Antibody substitutions against a Paenibacillus DUF5348 protein

The target is a DUF5348 domain-containing protein from Paenibacillus. Its site combines strands and loops, with charged, polar and hydrophobic side chains. Every structure and binding outcome here is a computational estimate, and none has been measured.

Target sequence: MKSQIQVELEKLLPQIKRVTNMIKDAEEDWPAHFDRTNPDDLYLRIMFYQIQGKLDDVRRAIRSMVAPVLKEGVLFKRQNGRYELQDGTYFTSGESIEYLLEEPGEDSRWVSSRIEHNGEDYYLFGRMELPLQGLRVRIKDIPLWD

Starting antibody Fv, heavy and light variable domains: VH: QVQLQESGPGLVKPSETLSLTCTVSGFSVSSYDSHWVRQAPGKGLEWLGVIYDTGETYYNTPFTSRLTISVDTSKNQFSLKLSSVTAADTAVYYCARNHYNVLAHWGQGTLVTVSS VL: EIVLTQSPDFQSVTPKEKVTITCRASQSVKDPLHWYQQKPDQSPKLLIKHATTLASGIPSRFSGSGSGTDFTLTINSLEAEDAATYYCQQNLSTLWTFGQGTKLEIK

A model of the two together, with the target as the first chain:
């Protein structure tokens, strides 16, 4: 079941890309495609833009989920203030990362996140309280754009 | 779409300061690390230095006394200044951005000639 | 400083041949070893990241291998458009270094 769901989600990627490209093209030259005196046309323009954003989020989530793990390991903080894996791989602000969340009494799970910097230290977006030192993480091979 | 574009004078006199700017679009210059790399005519790539997402800088050893890399977040730009230039500093200068520890995006490069 | 030494400096090759370029590091570099391709009058282009992983859009005829101090870029069945200069690059150290480059020309 989980593998079948994964395959079906992957099949959506080309279709999502096609539709989002259609919306982007229409928005680029929107006066040629929407009548500014027609409230229904302006409604469609707004809705297409909002839907495109949601579709892009879905596309990113699917690509992130199916992307192969490039490497994994345990983070340690270097003297320069950066966190690294044992092989010298380091992380900068804005980079995606997955971490193994372990909580007492709960099943361990991988969580998708992002590394950020607050001027004093690096942290996981949305989980500033989780120490990075000793955290098990992995990087996936996700293309930056498109 | 991530883009980087170098700009600055193509000709600099010996002993003066070479000054270049890289204009970044598609992401914030304060995210990721920003690098400068150069290539003398007919020669290989030479890494000059980096400014980190934190603002901290690291320079290749031959350049530590002459090189300054800085960032201007309001213009989404980062810059190179190389003082006391000689003919040996004639090169194509590239700005580049790292992504997962690799230089995934490069500018087109700009030739700077050091000549009287 | 980690010095990267490539071999050969130059190679004239026939299309469809297998080409092997080596990069030797002055000290152990496991994963942070990357390969770039530069065609004449163009910016360098990322080819192989993390020793073995093809960058997005790179044809499967390219592959990377190696660990420690010895790394290899292989082009299976060379194409005419592969005529370029190839550089290895390491970032295990805060001070990044490139190899001196290997130029491939088509016979």
């Amino acid at each position: 079941m989980k593998s079948q769901i994964q395959v079906e989600l992957e099949k959506l990627l080309p279709q999502i890309k096609r539709v989002t490209n259609m919306i982007k093209d229409a928005e680029e030259d929107w006066p040629a495609h929407f009548d500014r005196t027609n409230p229904d046309d302006l409604y469609l323009r707004i809705m297409f833009y909002q839907i495109q954003g949601k579709l892009d989020d879905v596309r990113r989530a699917i690509r992130s989920m199916v992307a192969p793990v490039l490497k994994e390991g345990v983070l340690f903080k270097r003297q320069n203030g950066r966190y690294e894996l044992q092989d010298g791989t380091y992380f900068t602000s804005g980079e995606s990362i997955e971490y193994l969340l372990e909580e007492p009494g709960e099943d361990s799970r991988w969580v998708s996140s992002r590394i950020e910097h607050n001027g004093e230290d690096y942290y996981l977006f949305g989980r500033m309280e989780l120490p990075l030192q000793g955290l098990r993480v992995r990087i996936k091979d996700i293309p930056l754009w498109d | 779409q991530v883009q980087l574009q170098e700009s600055g004078p193509g000709l600099v006199k010996p002993s003066e300061t070479l000054s270049l700017t890289c204009t970044v679009s598609g992401f914030s210059v304060s995210s990721y690390d920003s690098h400068w790399v150069r290539q003398a005519p007919g020669k290989g790539l030479e890494w000059l230095g980096v400014i980190y997402d934190t603002g901290e800088t690291y320079y290749n050893t031959p350049f530590t006394s002459r090189l300054t890399i800085s960032v201007d977040t309001s213009k989404n730009q980062f810059s190179l200044k190389l003082s006391s230039v000689t003919a040996a500093d004639t090169a194509v200068y590239y700005c580049a951005r790292n992504h997962y520890n690799v230089l995934a995006h490069w500018g087109q490069g700009t030739l700077v000639t050091v000549s009287s | 400083e980690i010095v990267l030494t490539q071999s050969p400096d130059f190679q004239s090759v026939t299309p469809k041949e297998k080409v092997t370029i080596t990069c030797r590091a002055s000290q152990s570099v496991k994963d942070p070893l990357h390969w770039y391709q530069q065609k004449p009058d163009q910016s360098p282009k990322l080819l192989i990241k993390h020793a073995t992983t093809l960058a997005s859009g790179i044809p499967s005829r390219f592959s990377g291998s190696g660990s420690g101090t010895d790394f290899t870029l292989t082009i299976n069945s060379l194409e005419a458009e592969d005529a370029a200069t190839y550089y290895c690059q390491q970032n295990l150290s805060t001070l990044w270094t490139f190899g001196q480059g290997t130029k491939l020309e088509i016979k």

Numbering runs sequentially along each chain. Antibody residues are marked heavy or light, and unmarked residues belong to the target. The heavy chain meets R82, much of the stretch from T89 to S96, H117, Y122 and the C-terminal region, while the light chain meets L70, K71, D87 and D141. Each round makes a substitution in the running best and is compared with it.

1. What does heavy Y32G do in CDR-H1? Predicted affinity increases, and the substitution is kept. The tyrosine lies against G94 and E95 and hydrogen-bonds to the G94 backbone. Glycine gives up those contacts but retains the main-chain hydrogen bond with S93. Meanwhile, heavy N98 gains a hydrogen bond to Y90, and heavy Y100 trades contact with I139 for L144. Removing the ring may let the loops settle more comfortably, though the contacts alone do not establish why.

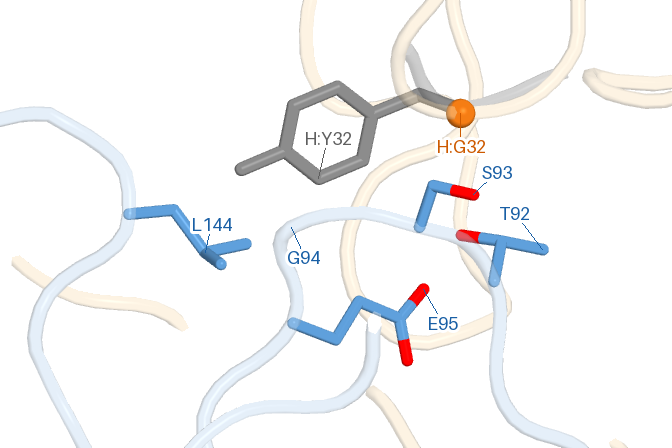
Heavy Y32G is shown near S93, G94 and E95, with the old side chain in gray, the new residue in orange and target residues in blue. Here and below, any dashes link polar atoms that lie close in one sampled model; the discussion ignores those that don't recur across predictions.

2. How does heavy D33Y, next along the loop, fare? It is far inferior by the score, so the running best stands. The aspartate forms a salt bridge with R82, whereas the tyrosine variant cannot be placed reliably. A bulky, neutral ring cannot supply that charge pairing and may also crowd the site.

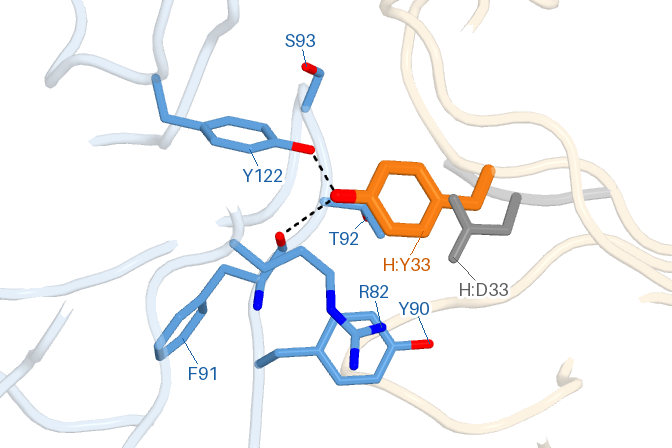
Heavy D33Y is shown with target R82, Y90, T92 and Y122.

3. What follows from heavy N101R in CDR-H3? Predicted affinity decreases sharply, and asparagine stays. It rests against T89 and Y90 and hydrogen-bonds to the Y90 backbone. With arginine, the model gives no dependable arrangement. The long, charged side chain probably fits poorly where a short amide reaches the target's main chain.

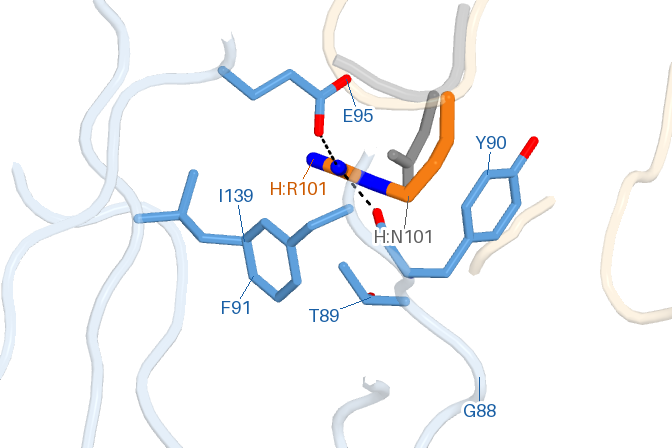
Heavy N101R appears beside target T89, Y90 and E95.

4. How does heavy D53S in CDR-H2 compare? It is expected to reduce affinity greatly and is dropped. The aspartate makes a salt bridge with R82, hydrogen-bonds to Y122 and to both the side chain and backbone of S93, and nestles against T92, S93 and Y122. The serine variant's placement is uncertain. Its shorter, uncharged side chain presumably cannot sustain this network.

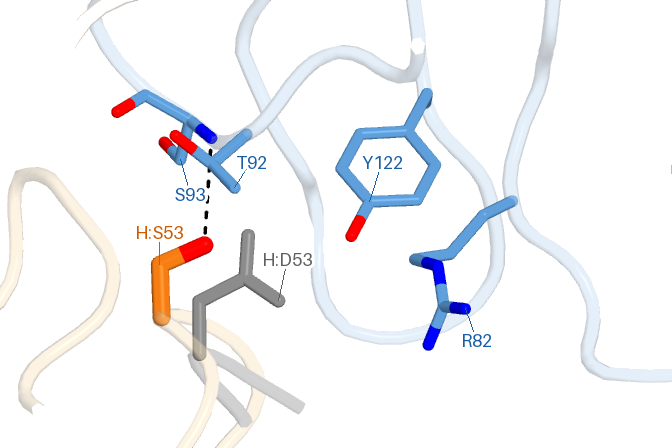
Heavy D53S is drawn with target R82, T92, S93 and Y122.

5. What happens with heavy Y52Q, also in CDR-H2? Predicted affinity decreases, so tyrosine remains. Both side chains lie against R82. Elsewhere, a hydrogen bond to Y90 passes from heavy N98 to heavy D33, and heavy Y100 shifts from L144 back to I139. A flat aromatic ring may support the arginine better than a flexible amide does.

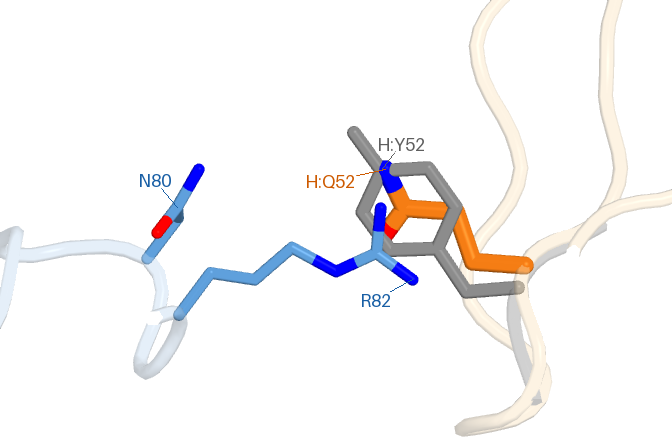
Heavy Y52Q is shown beside target N80 and R82.

6. Where does heavy D53G leave the design? It is far inferior by the score and is set aside. Glycine has no side chain to replace the aspartate's bonds with R82, S93 and Y122, and no trustworthy bound structure emerges. Extra loop flexibility could contribute, but the missing carboxylate is the explanation it shares with serine.

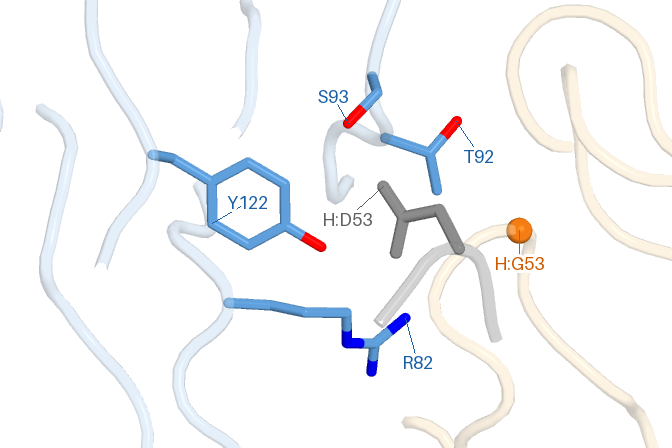
Heavy D53G appears with target R82, T92, S93 and Y122.

7. What is the effect of heavy D53N? Predicted affinity decreases steeply, and the running best keeps aspartate. Asparagine is similar in size and can form hydrogen bonds, yet this variant also lacks a reliable placement. Together, these substitutions suggest that the site needs the carboxylate itself, both to pair with R82 and to accept hydrogen bonds from S93 and Y122.

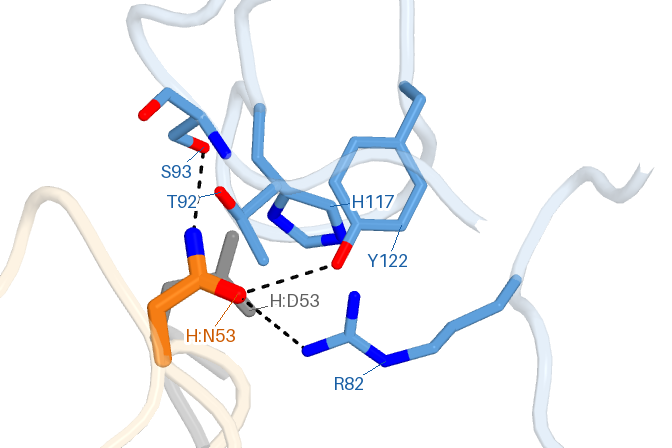
Heavy D53N is drawn among target R82, S93, H117 and Y122.

8. What does light P32L do in CDR-L1? It is expected to enhance affinity and joins the running best. Proline only grazes D87, while leucine settles against G88. Across the interface, heavy S31 gains hydrogen bonds to the S93 and G94 backbones, and the heavy G32 backbone adds a bond to S93. Leucine's longer reach may fill space beside the target loop, and removing proline may relax the antibody's backbone.

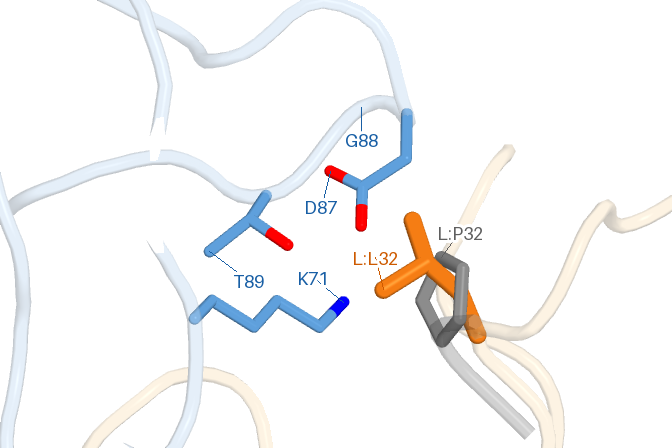
Light P32L is shown near target D87, G88 and T89.

9. How does light S56V in CDR-L2 fare? Predicted affinity is essentially unchanged, so serine stays. Serine has no persistent target contact at this stage, and valine leans on P143. This small hydrophobic contact apparently adds too little to matter.

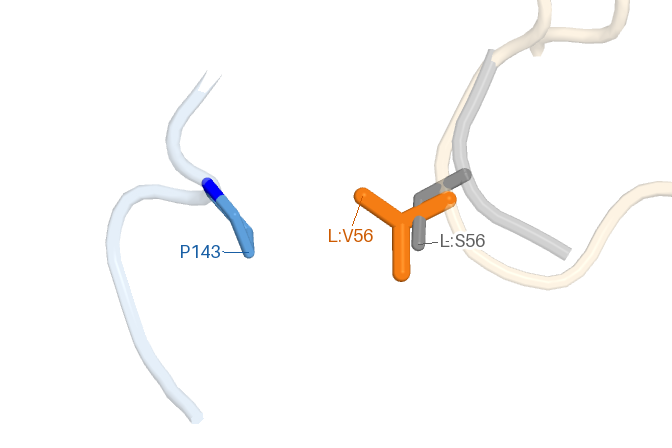
Light S56V appears beside target P143.

10. What comes of light K30N in CDR-L1? The variant is superior by the score and becomes the running best. Lysine hydrogen-bonds to the Q86 backbone and lies against D87. Asparagine still touches D87 but bonds to that residue's backbone instead, and light W96 gains contact with Y90. The shorter amide may seat the light chain more snugly against this loop.

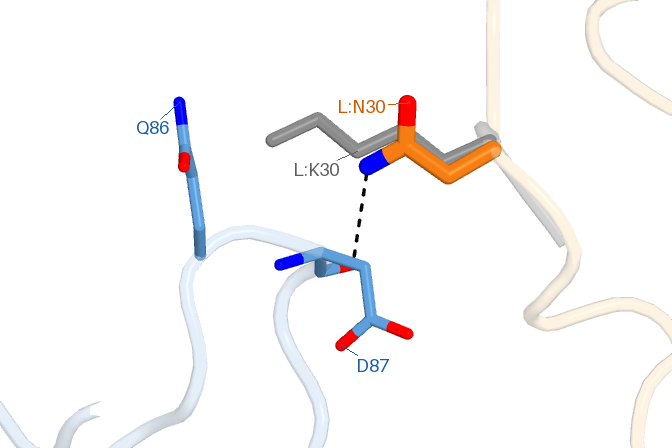
Light K30N is drawn with target Q86 and D87.

11. How does heavy N101S compare? It is expected to reduce affinity and is not kept. Serine preserves the contact with Y90 and the hydrogen bond to its backbone, but loses T89. Hydrogen bonds also disappear between heavy S31 and the S93 backbone, and from heavy D33 and heavy D53 to T92. Serine seems to offer suitable polarity with too little bulk.

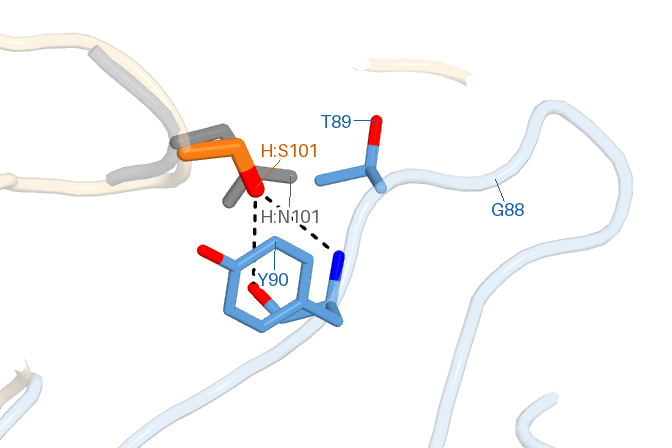
Heavy N101S is shown with target G88, T89 and Y90.

12. What happens with heavy Y58E in CDR-H2? It is about level by the score, and the running best stands. Tyrosine only brushes N80, and glutamate finds no lasting partner. Heavy D33 gains a hydrogen bond to Y90 without evident benefit. The substituted position probably lies too far toward the rim to contribute much.

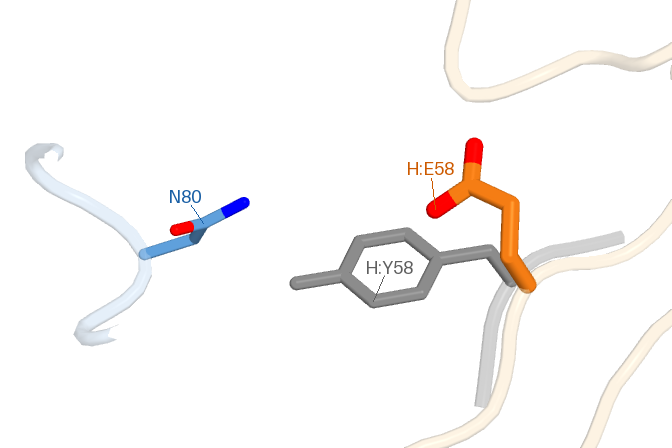
Heavy Y58E appears near target N80.

13. What is the effect of light N91S in CDR-L3? Predicted affinity holds roughly steady, and asparagine is retained. Either side chain makes only glancing contact with Y90. Heavy S31 loses its bond to the S93 backbone, and heavy D33 loses its bond and packing with T92, which suggests that these particular contacts are dispensable.

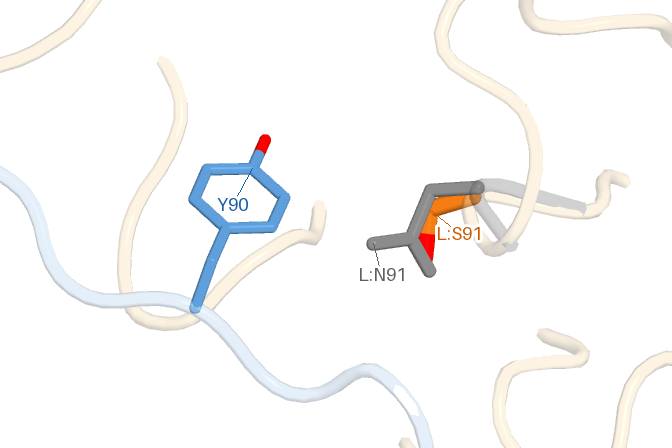
Light N91S is drawn beside target Y90.

14. Where does heavy N101I leave the design? Predicted affinity decreases greatly, so asparagine remains. Isoleucine still lies against T89 and Y90, but its side chain cannot hydrogen-bond to the Y90 backbone. The losses elsewhere match those with serine, which keeps that bond and suffers less. The bond therefore appears important, although isoleucine's branched shape may also be a burden.

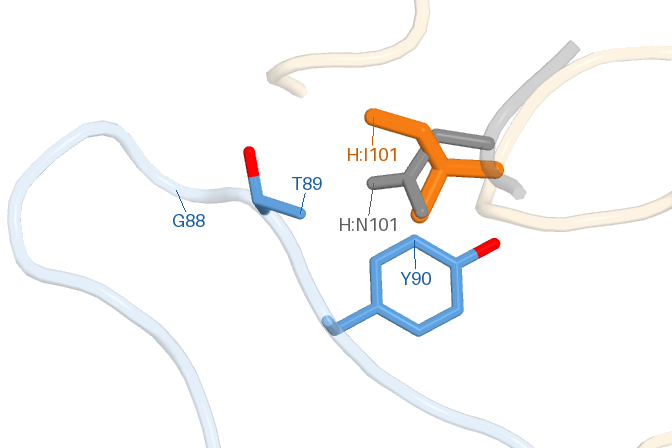
Heavy N101I is shown with target G88, T89 and Y90.

The best design overall carries heavy Y32G + light P32L + light K30N. It is far superior to the start by the score, and its interface is predicted with moderate confidence.

Final sequences: VH: QVQLQESGPGLVKPSETLSLTCTVSGFSVSSGDSHWVRQAPGKGLEWLGVIYDTGETYYNTPFTSRLTISVDTSKNQFSLKLSSVTAADTAVYYCARNHYNVLAHWGQGTLVTVSS VL: EIVLTQSPDFQSVTPKEKVTITCRASQSVNDLLHWYQQKPDQSPKLLIKHATTLASGIPSRFSGSGSGTDFTLTINSLEAEDAATYYCQQNLSTLWTFGQGTKLEIK

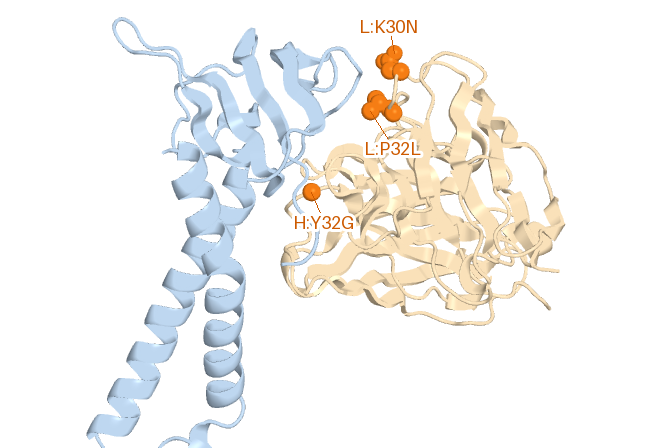
The whole final complex shows the target in pale blue and the antibody in pale orange, with side chains that differ from the start as orange spheres.

The predictions favor a binder that meets R82 with aspartates at heavy 33 and heavy 53 and an aromatic ring at heavy 52, with heavy D53 also bonding to T92, S93 and Y122. At heavy 101, they favor asparagine, which both fits against T89 and Y90 and bonds to the Y90 backbone. Around this core, they prefer glycine at heavy 32, leucine at light 32 against G88 and T89, and a short amide at light 30 beside D87. Heavy Y100 on E95 and I139, and the salt bridges from light D31 to K71 and light K49 to D141, also belong to the modelled interface, though their importance is untested. The substitutions tried at heavy 58, light 56 and light 91 make little difference. For predicted affinity, the things to avoid are removing either aspartate or the ring beside R82, and making heavy 101 smaller, nonpolar, or long and charged.